# A minibinder for the Ig-like domain of leucine-rich repeat neuronal protein 1

The target was the Ig-like C2-type domain of human leucine-rich repeat neuronal protein 1: PMISHDSFPNRLNVDIGTTVFLDCRAMAEPEPEIYWVTPIGNKITVETLSDKYKLSSEGTLEISNIQIEDSGRYTCVAQNVQGADTRVATIK

The starting design was a minibinder of 91 residues: SNNKYHRIKVKDLKTGKKYSFSGTIDELKEDSDYFYEFIEIQLGIPESKRKKAKKIIDYYFEKALKAIEKGDDKELEKIEEEFSKKVNKLQ

Co-folded model of the target and the binder:
């Protein structure tokens, strides 16, 4: 799979208390599965039940009510049977 | 600004699956700790070999980044092939 370079900015400066959206668009044959890894290592999938994180089927991660502890590196992983591509977005 | 994106690739020689780590040069330098965990999980590297794997990944990531900074695509490909051979021995 190949994650598009224009999916999200390299680095995001965000205001506390806002909701952030991180896009991760990928192209592959077969169609890739997309998941995110939070700075502390939690995997977020479309099936994850969380008040904080919500992942759409298109690969967009919603992070609600941003706090200082939410800063760090968020990793998008796009994978299929052929392999995987990864890319990191940083929130400050 | 630095908009150019690069990929560092590693291959699971047993399955033929290809894994890559993409980003700007700065993103790739800052995110190396995630790349260790990702490689260990995807290639099934035992916990007992984690320290050895970390040394190999550090060495080859630094070499790959230097080749990327020089724009030497042939050297990068050679580094990626050697990287794949080394980490696959840890499986």
């Amino acid at each position: 799979p190949m994650i598009s370079h224009d999916s999200f900015p390299n680095r995001l400066n965000v205001d506390i208390g806002t909701t952030v959206f991180l896009d991760c668009r990928a192209m592959a044959e077969p169609e890739p599965e997309i998941y995110w890894v939070t700075p502390i290592g939690n995997k977020i999938t479309v099936e994850t039940l969380s008040d904080k994180y919500k992942l759409s089927s298109e690969g967009t991660l919603e992070i609600s009510n941003i706090q200082i502890e939410d800063s760090g590196r968020y990793t998008c992983v796009a994978q299929n049977v052929q392999g995987a591509d990864t890319r990191v977005a940083t929130i400050k | 600004s630095n908009n150019k994106y690069h990929r560092i690739k590693v291959k699971d020689l047993k399955t033929g699956k290809k894994y890559s780590f993409s980003g700007t040069i700065d993103e790739l330098k800052e995110d190396s700790d995630y790349f260790y965990e990702f490689i260990e999980i995807q290639l099934g590297i035992p916990e007992s070999k984690r320290k050895k794997a970390k040394k190999i990944i550090d060495y080859y990531f630094e070499k790959a980044l230097k080749a990327i900074e020089k724009g030497d695509d042939k050297e990068l490909e050679k580094i990626e092939e050697e990287f794949s051979k080394k980490v696959n021995k840890l499986q």

All structures and binding effects described here were computed, not measured.

In the starting model, the binder's second strand paired backbone to backbone with target Gln82, Ala84 and Thr86. Its first helix lay across target Thr75, Val77 and Val88, with acidic side chains reaching target Arg11 and Arg73. Binder Tyr5 and Arg7 met the target's N-terminal segment. Each candidate was made from the best design so far and compared with it.

## The helix and its charged surroundings

The first candidate carried Y34V, which raised predicted affinity relative to the start. In the binder's first helix, Tyr34 had rested against target Thr75. Val34 touched target Arg73, Thr75 and Val88, and binder Phe21 now reached target Thr86 and Val88, although binder Glu30 lost a backbone hydrogen bond to target Arg73. The smaller side chain probably let the surfaces settle together. The swap was kept.

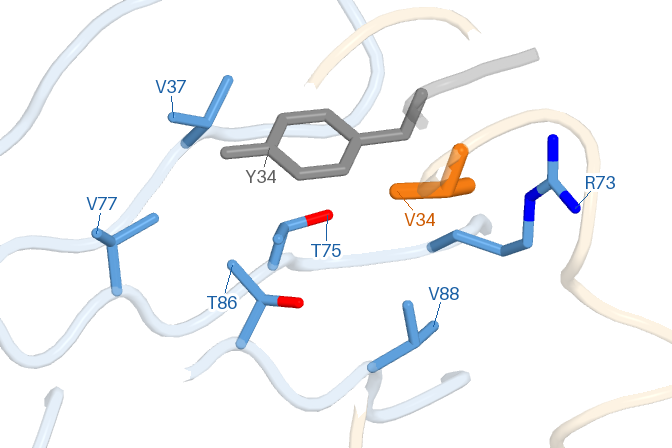
Y34V, with the old side chain gray, the new one orange, and target residues including Arg73, Thr75 and Val88 blue. The close-ups each come from a single predicted structure, whose polar contacts are dashed; only those that persist from model to model count as bonds in the text.

For R7E+V34Y, the verdict was a far weaker predicted binder. Arg7, on the binder's first strand, had touched target Met2, hydrogen-bonded to the backbone of target Ile3 and formed a salt bridge with target Asp85. This candidate could not be placed reliably, so its contacts were unknown. Glutamate might have repelled that aspartate, but the returning tyrosine could also have contributed.

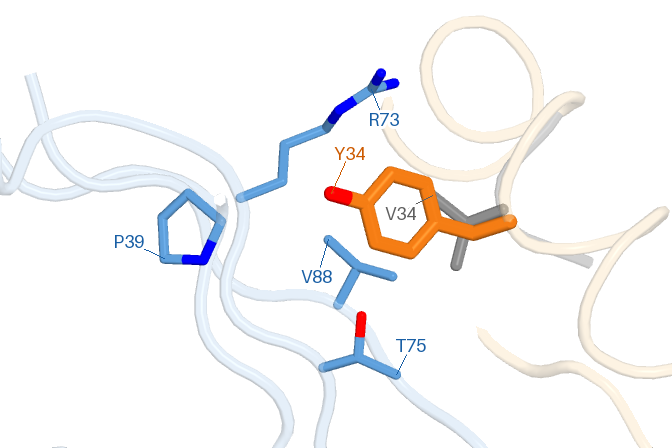
V34Y beside target Pro39, Arg73, Thr75 and Val88.

E27A+E30R registered as making little difference to predicted affinity. Binder Ala27 still touched target Asn10 without the hydrogen bond of Glu27, and binder Thr24 supplied one instead. Binder Arg30 replaced a salt bridge to target Arg11 with a nearby like charge, and binder Asp31 lost its bridge to that arginine too. These charge pairs apparently mattered little, and neither swap was kept.

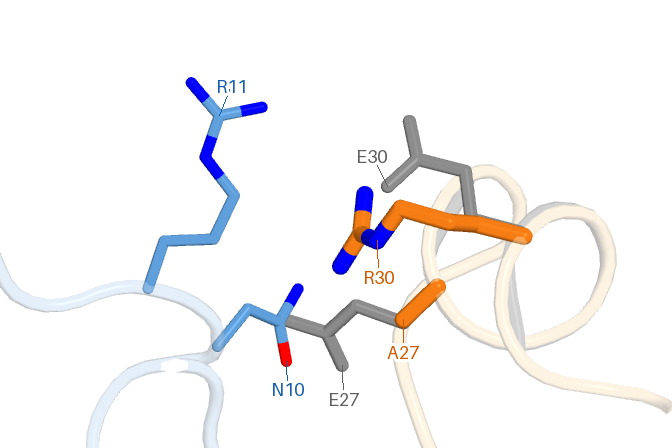
E27A+E30R near target Asn10 and Arg11.

## The paired strand and its neighbours

Under K18L+D33E, predicted affinity hardly moved. Binder position 18 bonded to target Gln82 and Ala84 through its backbone, which leucine did just as lysine had. In the helix, binder Glu33 preserved the salt bridge that Asp33 had made with target Arg73. Both positions did the same jobs as before, and the pair was set aside.

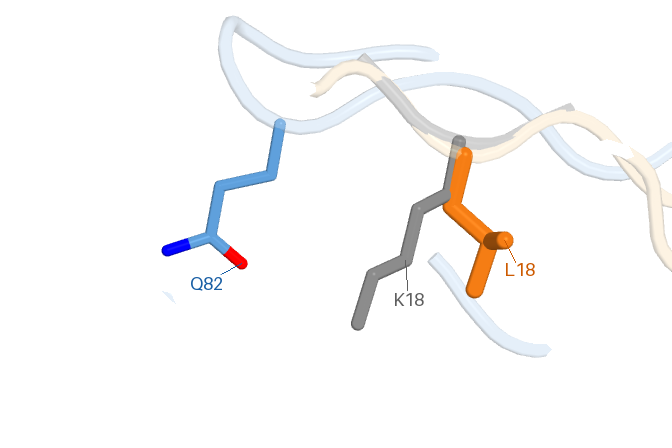
K18L next to target Gln82.

With K17M, computed affinity was neither clearly raised nor lowered. Binder Lys17 had leaned on target Gln82, while methionine spread across target Val81, Gln82 and Gly83. Elsewhere, the helix lost some contact with target Asn10 and Arg11. The broader local contact brought no net benefit, so lysine stayed.

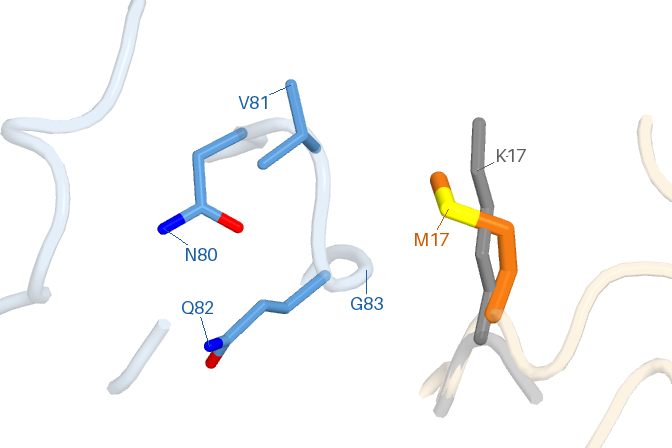
K17M beside target Asn80, Val81, Gln82 and Gly83.

The Y5W candidate was judged a roughly equivalent binder in the prediction. Tyr5, in a binder loop, had lain against target His5 and Arg87 and hydrogen-bonded to the latter. Tryptophan kept both neighbours and added target Ser4, but gave up the hydrogen bond. Gain and loss may have cancelled, and the swap was not adopted.

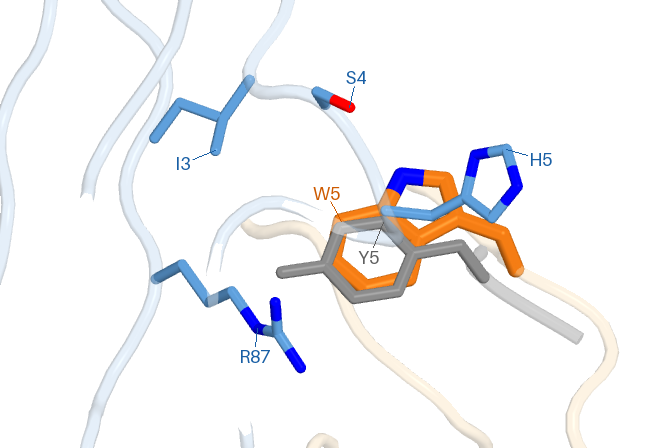
Y5W among target Ile3, Ser4, His5 and Arg87.

K17Q+Y19S was flagged for a loss of predicted affinity. Binder Gln17 kept contact with target Gln82 and gained a hydrogen bond to the backbone of target Val81. However, binder Tyr19 had covered target Gly83 and Ala84, and serine only grazed the alanine. Such small residues leave a flat surface suited to a ring, so losing tyrosine was a plausible cause, though this pair could not establish it.

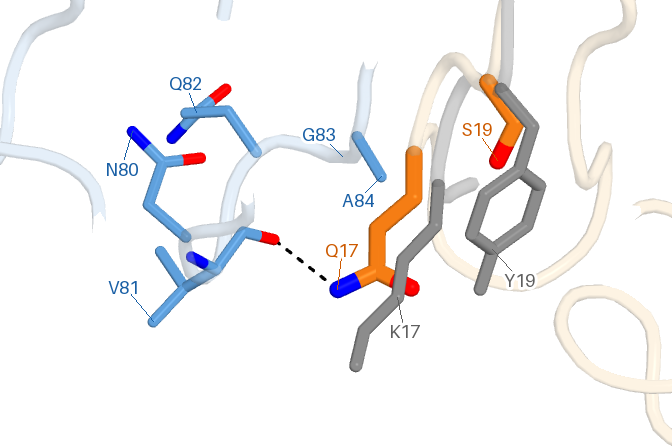
K17Q+Y19S along the target stretch from Asn80 to Ala84.

Under L13K+V34Y, modelled affinity moved downward. Binder loop position 13 had no lasting target contact as either leucine or lysine. Binder Tyr34 only brushed target Arg73, Thr75 and Val88, where valine had sat snugly, and binder Phe21 came away from target Thr86 and Val88. This mirrored the first candidate and suggested that the ring fitted poorly, although an effect of L13K could not be excluded.

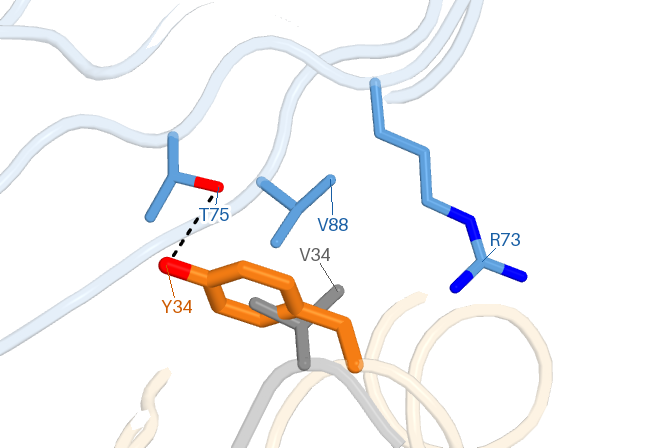
V34Y facing target Arg73, Thr75 and Val88.

Next came S20D+F21T, which lowered predicted affinity relative to the best design so far. Binder Ser20 had hydrogen-bonded to target Asp85. Aspartate kept the strand pairing but put one negative charge beside another. Binder Thr21 scarcely reached target Asp85 and Thr86, whereas phenylalanine had pressed against target Thr86 and Val88. Repulsion, lost packing or both could have been responsible.

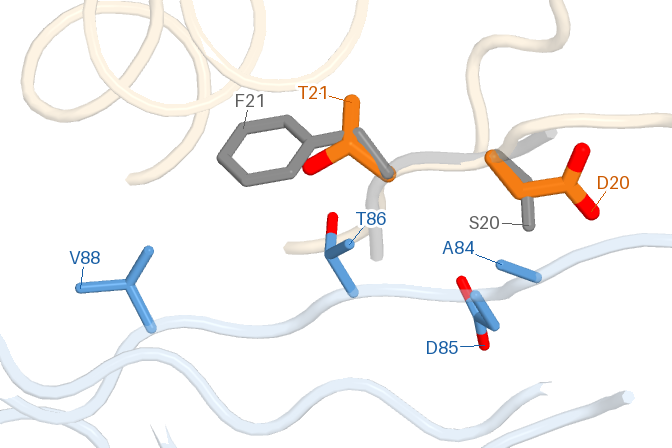
S20D+F21T opposite target Ala84, Asp85, Thr86 and Val88.

The computed verdict on Y5S+S20H was an impaired binder. Binder Ser5 still touched target His5 but lost target Arg87. Binder His20 traded serine's hydrogen bond with target Asp85 for one to the backbone of target Pro1. Binder Phe21 also lost its packing, while binder Phe35 reached target Val88. Either swap might have disturbed the fit.

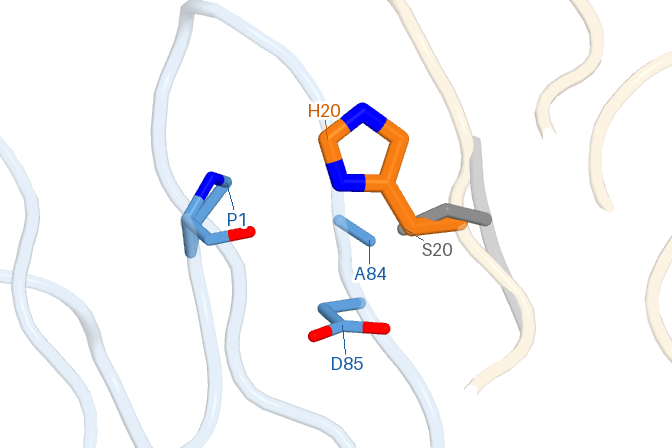
S20H near target Pro1, Ala84 and Asp85.

## The N-terminal loop and the helix face

Y5I+K18T registered a gain in predicted affinity. Binder Ile5 lay against target His5 and Arg87 without tyrosine's hydrogen bond, and binder Thr18 kept the backbone bonds to target Gln82 and Ala84. The contacts did not explain the gain. Threonine's branched side chain generally favors strands and may have steadied this one, but neither swap was tested alone. Both joined Y34V in the best design so far.

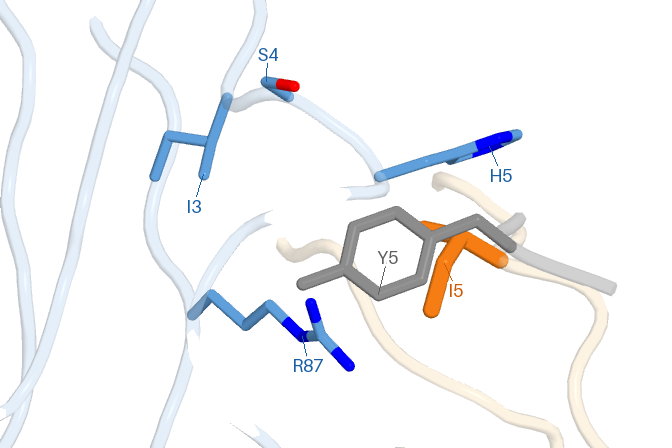
Y5I among target Ile3, Ser4, His5 and Arg87.

Under V34L, expected affinity stayed about level. In the updated model, binder Val34 touched target Thr75 and Val88, while leucine touched target Arg73 and Val88. The site seemed to accept a somewhat larger aliphatic group without rewarding it, and valine was retained.

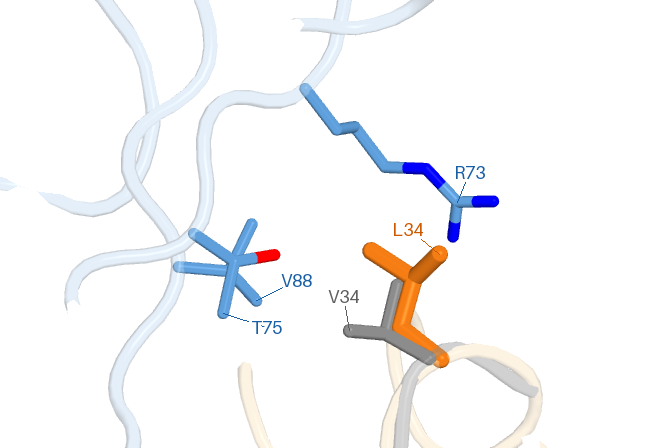
V34L against target Arg73, Thr75 and Val88.

With S20Y+F38N, predicted affinity was sharply lowered. Binder Tyr20 kept the strand pairing but lost serine's hydrogen bond to target Asp85. In the helix, binder Phe38 had spanned target Val77, Ala84 and Thr86, whereas asparagine only skimmed the threonine. The candidate thus gave up both a small polar partner and a broad hydrophobic contact, and their costs could not be separated.

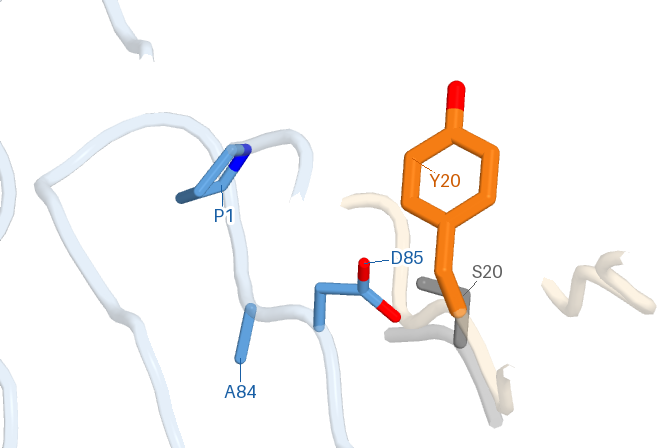
S20Y beside target Pro1, Ala84 and Asp85.

## Around the interface

S32Q+G44K was rated an equivalent binder by prediction, and was not carried forward. Binder position 32, in the first helix, and position 44, in a loop, had no persistent contact with the target before or after. A neutral result was consistent with that placement.

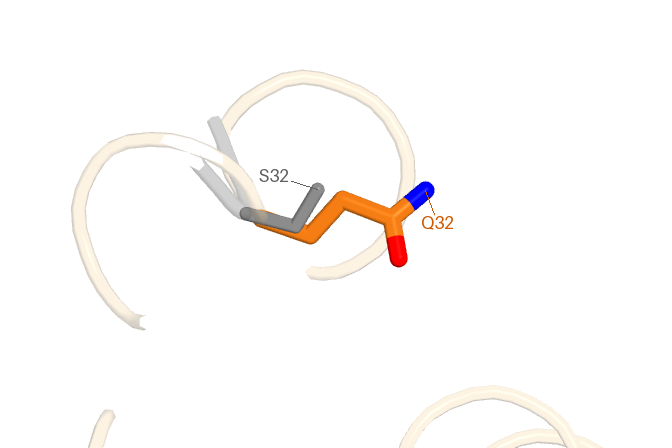
S32Q, with no target residue close enough to be drawn.

K4M+I57M was flagged for a gain in computed affinity. Neither binder loop position 4 nor position 57 in the second helix steadily touched the target, before or after, and binder Lys17 lost a contact with target Val81. The contacts offered no explanation, though an effect on the binder's own fold was conceivable. Both swaps entered the best design so far.

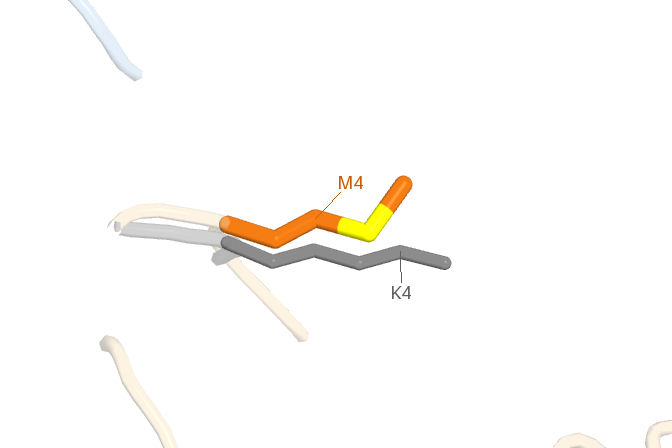
K4M, with no target residue near enough to appear.

## Along the paired strand

Under S22R+V34E, predicted affinity did not appreciably move. Binder Arg22 replaced serine's hydrogen bond to target Asp85 with a salt bridge and touched target Met2, but binder Arg7 lost those same interactions. One arginine seemed to have displaced the other. Binder Glu34 kept contact with target Arg73 and Val88 but not Thr75, and binder Asp33 lost its salt bridge to target Arg73. Neither swap was kept.

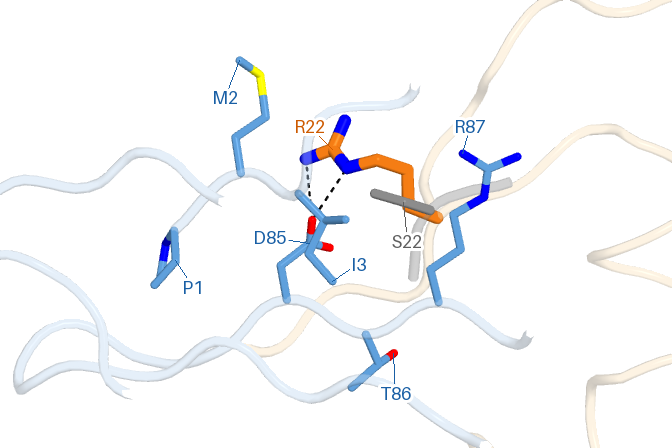
S22R near target residues including Met2, Asp85, Thr86 and Arg87.

The Y19T swap lowered predicted affinity relative to the best design so far. Binder Tyr19 had covered target Gly83 and Ala84, while threonine made only glancing contact with the alanine, and binder Lys17 also lost target Gly83. This single swap supported what K17Q+Y19S had suggested: a small polar side chain probably could not replace the ring on that flat patch.

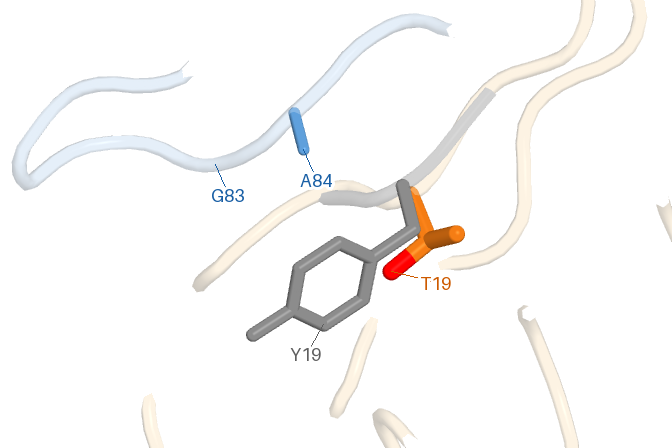
Y19T over target Gly83 and Ala84.

## The whole interface

The best design overall carried K4M+Y5I+K18T+Y34V+I57M and was predicted to bind far better than the start, with a confidently modelled interface. Its sequence was: SNNMIHRIKVKDLKTGKTYSFSGTIDELKEDSDVFYEFIEIQLGIPESKRKKAKKIMDYYFEKALKAIEKGDDKELEKIEEEFSKKVNKLQ

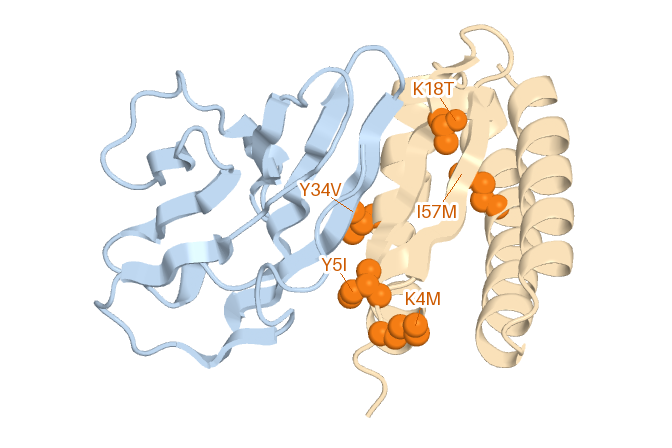
The final complex, with the target pale blue, the binder pale orange and side chains that differ from the start as orange spheres.

The predictions favored a binder strand paired with target Gln82, Ala84 and Thr86, backed by a closely fitting helix. Single swaps gave the clearest guidance: tyrosine at binder position 19 to cover target Gly83 and Ala84, and valine or leucine at binder position 34 near target Val88. Paired swaps gave less direct support for binder Arg7 and Ser20 as partners of target Asp85, for binder Phe21 and Phe38 as hydrophobic cover around target Thr86, and for binder Ile5 together with Thr18. Binder Met4 and Met57 were favored as a pair for unclear reasons.

Acidic helix residues faced target Arg73 and Arg11, though the bridges to Arg11 appeared dispensable. On the binder, the predictions argued against tyrosine at 34 and small polar residues at 19. More tentatively, they argued against acids facing target Asp85, bulky replacements for binder Ser20, and small polar side chains at binder positions 5, 21 and 38.